# Nanobody design against a bacterial OB type 2 domain

The target is a bacterial transport-associated OB type 2 domain-containing protein.

Target sequence: MLCISDFIGEANIINGQLTDHNGQDAKAEICGISLSLPHRGQEPGEIKIAARPQSIRIHSDLNQGIQGTILKSVYLGSHQEYTFQTELGEWFVIDTQMEEIHEENLSVSLDFKNRGVSIIPHS

Starting nanobody, numbered sequentially along the chain: QVQLVESGGGLVQAGGSLRLSCAASGSISDVEFMGWYRQAPGKQRELVAAIIFYDYEVYADSVKGRFTISRDNAKNTVYLQMNSLKPGDTAVYYCNLASYDGTDTDDYWGQGTQVTVSS

Predicted starting complex, target first:
Amino acid sequence: MLCISDFIGEANIINGQLTDHNGQDAKAEICGISLSLPHRGQEPGEIKIAARPQSIRIHSDLNQGIQGTILKSVYLGSHQEYTFQTELGEWFVIDTQMEEIHEENLSVSLDFKNRGVSIIPHS
Amino acid sequence: QVQLVESGGGLVQAGGSLRLSCAASGSISDVEFMGWYRQAPGKQRELVAAIIFYDYEVYADSVKGRFTISRDNAKNTVYLQMNSLKPGDTAVYYCNLASYDGTDTDDYWGQGTQVTVSS
Repeated sequence: MLCISDFIGEANIINGQLTDHNGQDAKAEICGISLSLPHRGQEPGEIKIAARPQSIRIHSDLNQGIQGTILKSVYLGSHQEYTFQTELGEWFVIDTQMEEIHEENLSVSLDFKNRGVSIIPHS
Repeated sequence: QVQLVESGGGLVQAGGSLRLSCAASGSISDVEFMGWYRQAPGKQRELVAAIIFYDYEVYADSVKGRFTISRDNAKNTVYLQMNSLKPGDTAVYYCNLASYDGTDTDDYWGQGTQVTVSS
């Protein structure tokens, strides 16, 4: 599956796959990351996902999601803003926890929180 | 705690227009999804239009260019302007809203409003 991302309307727009409908929820596969999300009436198959910058989680362990390297990092007092290069493209991430991610190697893995992520339905 | 009340449905001739309103009562925070769905007799409920997060608008292919979704945050109201109506738009239209309550996303549905388009 080709995973391509973009940034529109203050959200990262990411391609994925929807399967395994169970009630109001379904399994969203995003380049090896699996999420349970409300399907919002979307049929199984190719989907797009909107993910808020605050809804992307950063892990120092490189095996906790999609690998990313820092292209840009900006400290704004109350939060840190990142632009990461991933194999899916550039992801914009806002880190309000400001954990110890200011490492010299600048490589992390990225996955999603359980909120601020929504299927973009189409028909 | 939250109730959605749709209004604005009715009978209209093909080519006509209607504006649906969905007013949310109660306190709503962290709204993530505001949408309109419709269900014709014998068919499954389908998405018509939605606003995701702030302003990302989505439309079903069958209504693009004819329908416009909008919101009034001060009144916790979402609208669906329906122009150039066709008999195939005949359905019960439902308002849907999803908000985050600090732990889970809560999903609310209205009772539905009938739209009937005569040929």

All structures and binding outcomes described here are computational predictions, not measurements.

## The CDR loops and target R40, R52 and I120

I52P and Y54L, both in CDR2, are predicted to impair binding greatly. In the starting design, binder I52 packs against target I120, while Y54 only grazes target E10 and R52. Proline may distort the loop, but the variant has no reliable pose and neither mutation can be singled out.

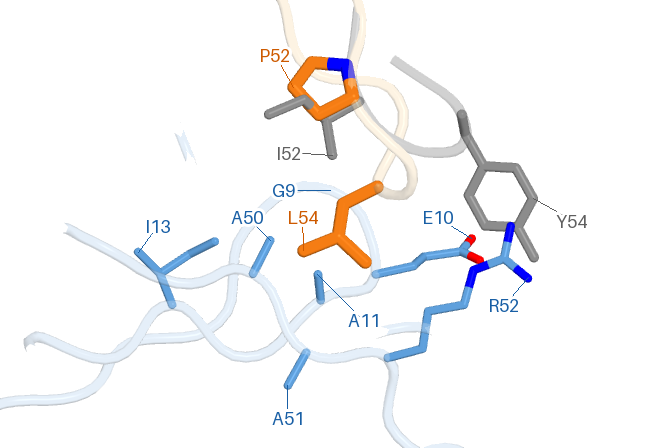
I52P and Y54L overlaid on the earlier pose near target E10, A50 and R52, with old side chains gray, new ones orange and target residues blue. Each close-up shows one of several predicted models, with close polar atoms joined by dashes; the text goes by what most predictions agree on, which may be fewer bonds.

F33I in CDR1 with Y56A in CDR2 also gives a much poorer predicted binder. F33 originally lies against target R40 and P121, and Y56 against target I8, I13 and I120. Removing both rings may cost too much packing, though no dependable pose emerges to confirm this.

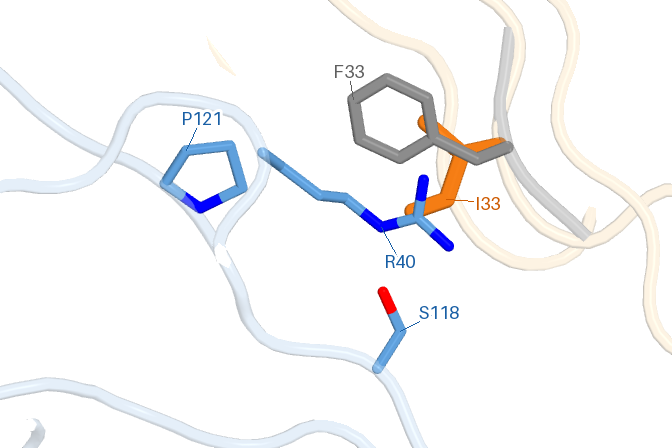
F33I overlaid on the earlier pose beside target R40, S118 and P121.

E32D in CDR1 with A98F in CDR3 is predicted to improve binding. The shorter acid at 32 forms its salt bridge with target R52 instead of R115. Where A98 hardly reached target R40, F98 packs against both R40 and P38, plausibly because a flat ring suits arginine and proline surfaces. Binder N96 gains a hydrogen bond to R40, while binder F33 and Y37 lose their contacts with it. Both mutations enter the working design.

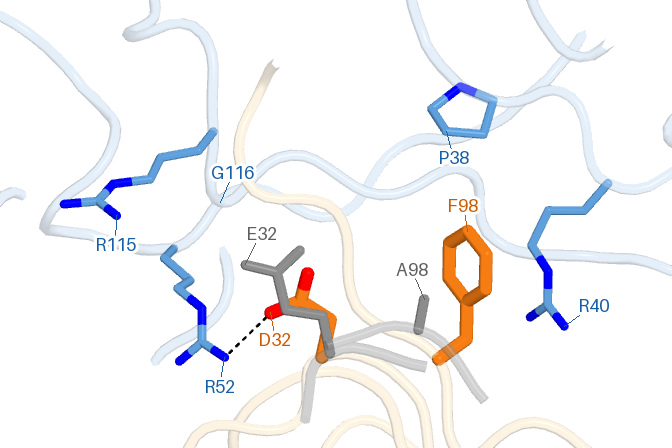
E32D and A98F with target P38, R40, R52 and R115.

Adding I52F and CDR3's D101W has a negative predicted effect. F52 reaches target A50 and P121 as well as I120, and W101 rests on target R115, which D101 only brushed. However, binder F53 loses its packing on target G116, V117 and S118, so the added bulk may displace a useful neighbor.

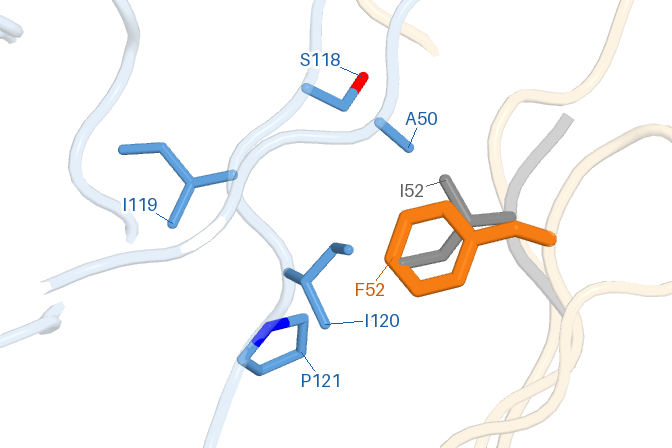
I52F beside target A50, I120 and P121.

I52S with D107N in CDR3 makes a poorer predicted binder. Serine gives up the packing on target I120, and neutral asparagine loses the salt bridge that D107 made with target R40. Neither keeps a stable target contact, and either loss could be responsible.

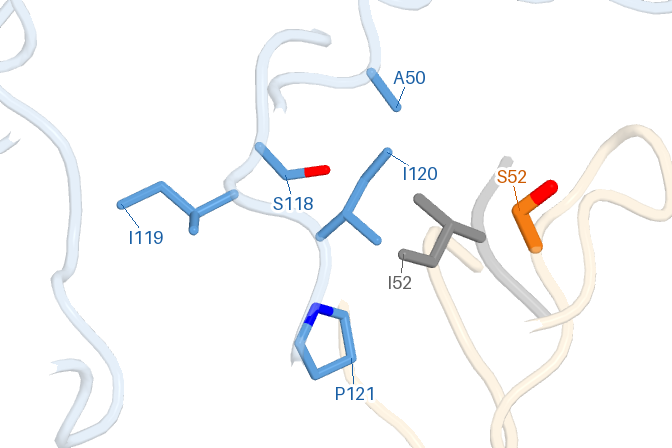
I52S near target A50, I120 and P121.

## CDR3 and CDR1 around target P38 and P121

F98E is predicted to impair binding severely, and no trustworthy pose is found. An acid might seem a natural partner for target R40, but it replaces the ring that covers both R40 and P38, and that coverage appears to matter more.

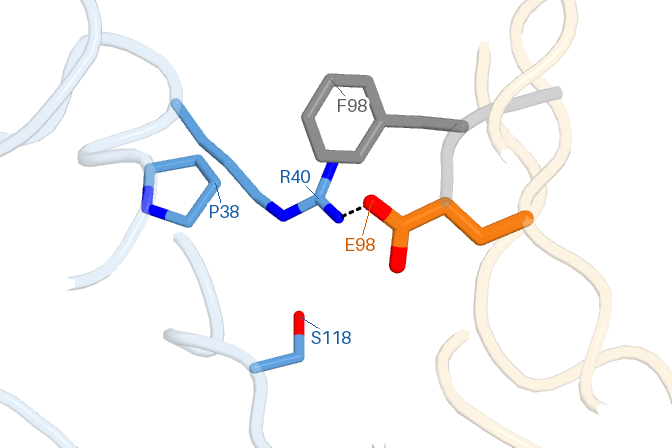
F98E with target P38, R40 and S118.

For Y100V in CDR3, the predicted effect is strongly negative. Y100 hydrogen-bonds to the backbone of target S36 and packs against L37 and P38. Valine keeps only the P38 contact, suggesting that tyrosine's reach, its polar tip or both are important.

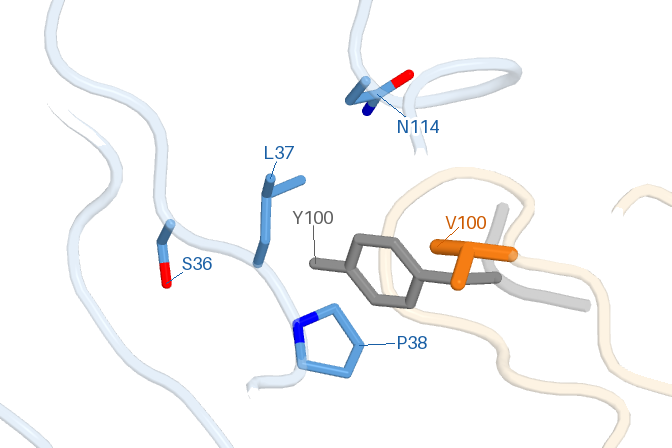
Y100V beside target S36, L37 and P38.

F33K with T105S in CDR3 is predicted to impair binding. Lysine trades packing on target P121 for hydrogen bonds to target S118 and the I119 backbone, but brings a positive charge close to target R40. S105 retains little of threonine's contact with target P38, and the salt bridge from binder D32 to target R52 disappears.

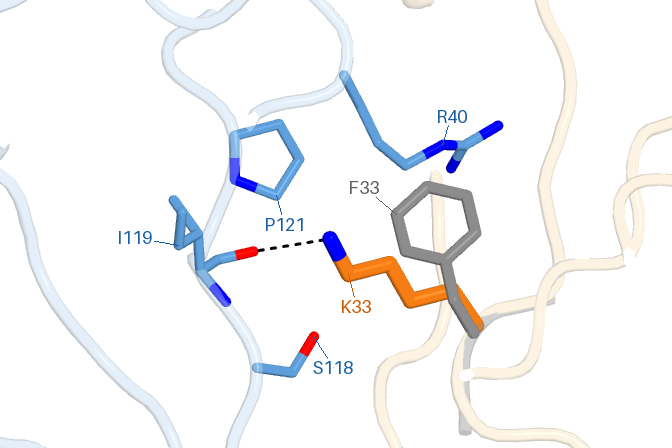
F33K among target R40, S118, I119 and P121.

F98Q yields a far poorer predicted binder. Glutamine still lies against target R40 and adds a hydrogen bond to it, but leaves P38 behind. Together with F98E, this suggests that a polar partner for the arginine cannot replace the ring's broad nonpolar face.

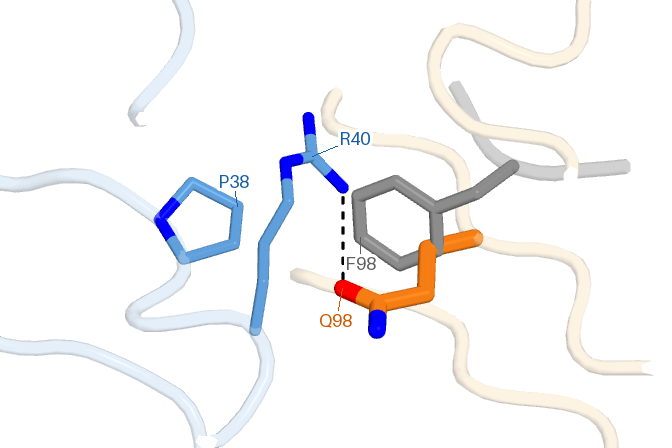
F98Q with target P38 and R40.

The predicted effect of N96L, at the base of CDR3, is also strongly negative. Leucine cannot make asparagine's hydrogen bond to target R40 and only skims P121. The pose shifts, and binder F33 and L47 lose their packing on P121, so the hydrogen bond may help seat the nanobody.

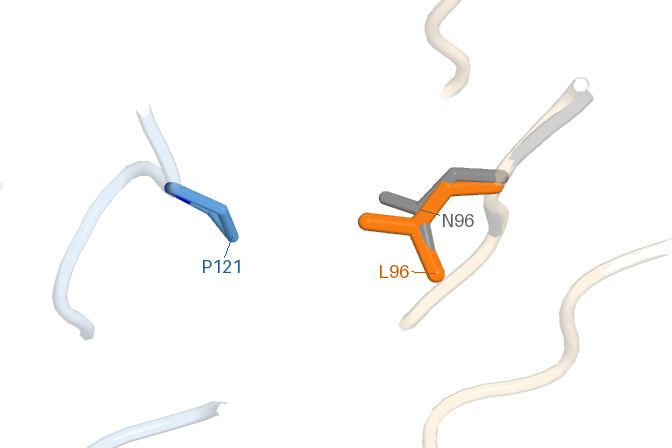
N96L near target P121, with the old binder overlaid on the new pose.

F33G leaves predicted binding essentially unchanged, and the working design keeps F33. Glycine has no lasting target contact, but binder I52 moves from target I120 to P121, while binder V58 picks up I120. This reshuffling may make up for the missing ring.

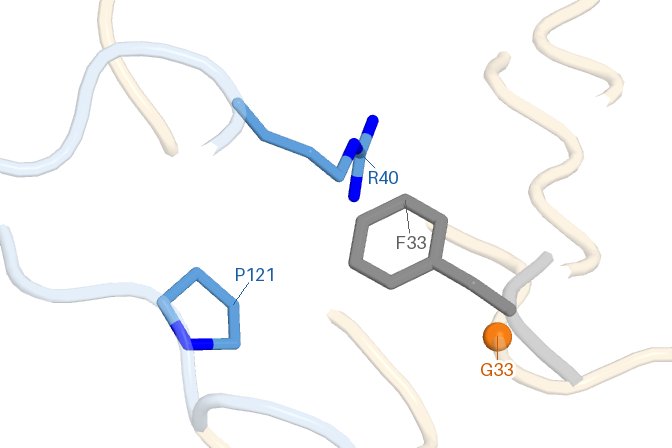
F33G near target R40 and P121.

## CDR2 near target I8 to I13, and the arginine contacts of CDR1 and CDR3

Y56D with F98V is predicted to impair binding greatly and gives no reliable pose. Aspartate introduces charge where Y56 met target I8, I13 and I120, and valine offers less surface for target P38 and R40. Both are plausible causes.

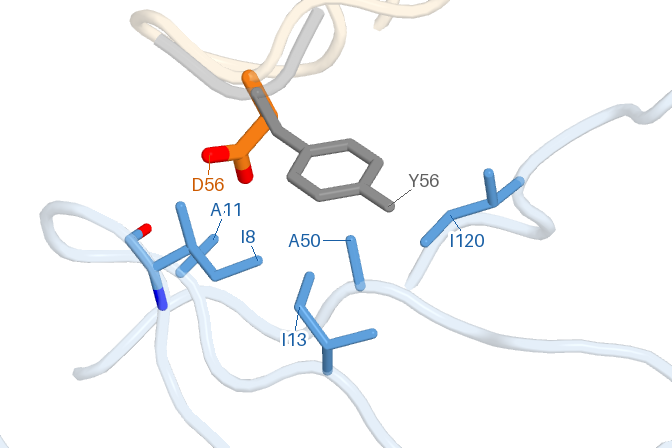
Y56D overlaid on the earlier pose near target I8, I13 and I120.

V31N in CDR1 with D101G produces a much poorer predicted binder. Position 31 only grazes target R52 before and after, as position 101 does target N114 and R115. The contacts do not explain the size of the loss.

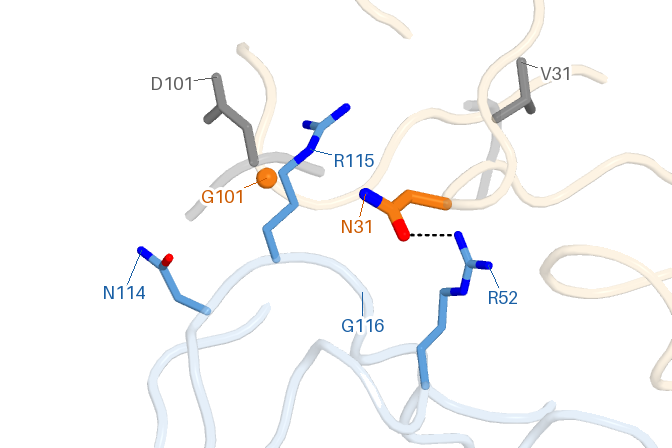
V31N and D101G near target R52, N114 and R115, with the old binder overlaid on the new pose.

F33K on its own has a negative predicted effect, so the earlier loss did not require T105S. Lysine again leaves target P121, hydrogen-bonds to S118 and the I119 backbone, and sits near R40. Since glycine is tolerated here, repulsion from target R40 is a likelier cause than removal of the ring.

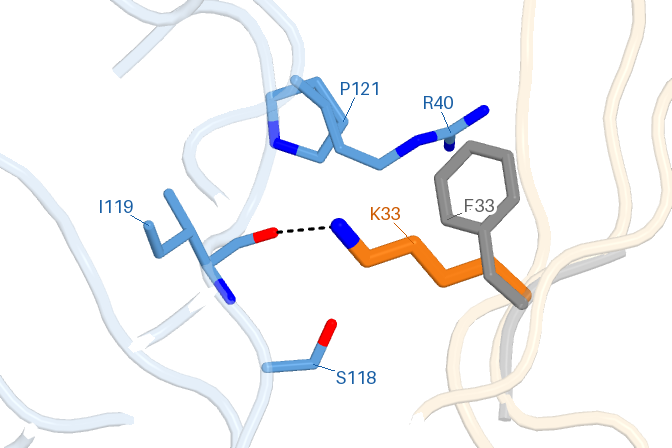
F33K alone with target R40, S118, I119 and P121.

Y56T is predicted to improve binding and joins the working design. Threonine gives up tyrosine's packing on target I8, I13 and I120, instead hydrogen-bonding to the backbone of E10 and A11 and packing against A11. A short side chain with a hydroxyl seems to suit this exposed backbone. The pose also shifts: framework residue Y37 gains contacts with target P121 and S123, while binder D32 loses its salt bridge to target R52. The benefit may therefore come partly from the new seating.

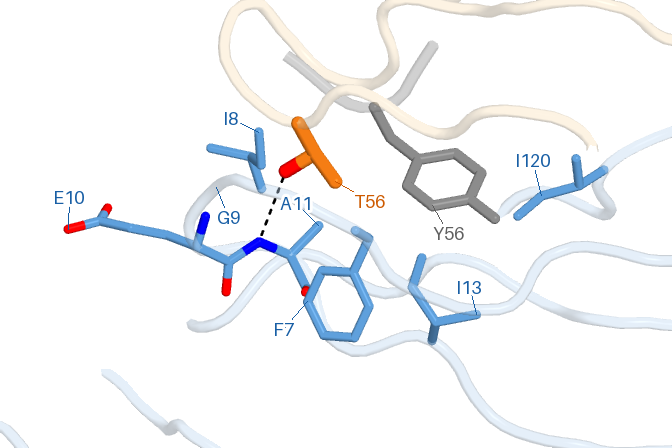
Y56T beside target I8, E10, A11, I13 and I120.

D101E has a strongly negative predicted effect. In the working design, the backbone of binder D101 hydrogen-bonds to target R115, whereas E101 holds no steady contact. Charge is unchanged, so the longer side chain may disturb the loop's placement.

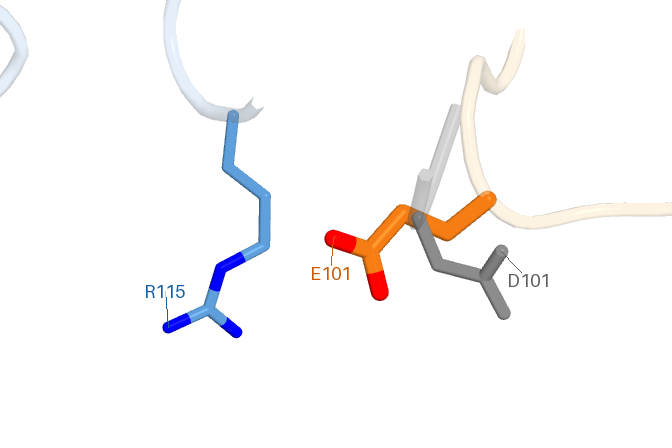
D101E near target R115.

## The whole interface

The best design carries E32D, Y56T and A98F. It is a far better predicted binder than the starting nanobody, although confidence in its modelled interface is only moderate.

Final sequence: QVQLVESGGGLVQAGGSLRLSCAASGSISDVDFMGWYRQAPGKQRELVAAIIFYDTEVYADSVKGRFTISRDNAKNTVYLQMNSLKPGDTAVYYCNLFSYDGTDTDDYWGQGTQVTVSS

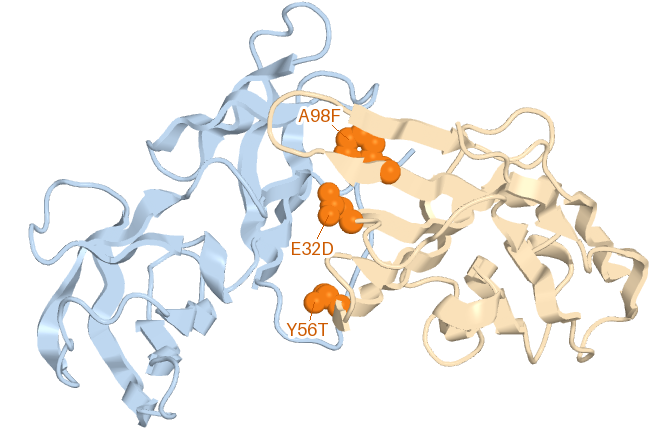
The final complex, with the target pale blue, the binder pale orange and side chains that differ from the start as orange spheres.

The predictions favor a CDR3 that covers target P38 and R40, with phenylalanine at binder position 98, tyrosine at 100 and asparagine at 96 to hydrogen-bond to R40. Aspartate is preferred to glutamate at 101, beside target R115.

In CDR2, they favor a small hydroxyl-bearing threonine at 56 against the backbone of target E10 and A11. Binder I52 packs on target A50 and I120, and F53 on target A50, R52 and G116 to S118. Both are worth retaining, although 52 is only changed in pairs and 53 never. The framework adds modelled contacts, also untested: binder Y37, Q44 and L47 meet target P121 to S123, binder D61 meets target C3 and S5, and binder K64 forms a salt bridge with target D6.

The predictions disfavor polar replacements for the ring at binder 98, a short side chain such as valine at 100, and leucine at 96. Position 33 can do without its ring, but a positive charge there, next to target R40, is best avoided.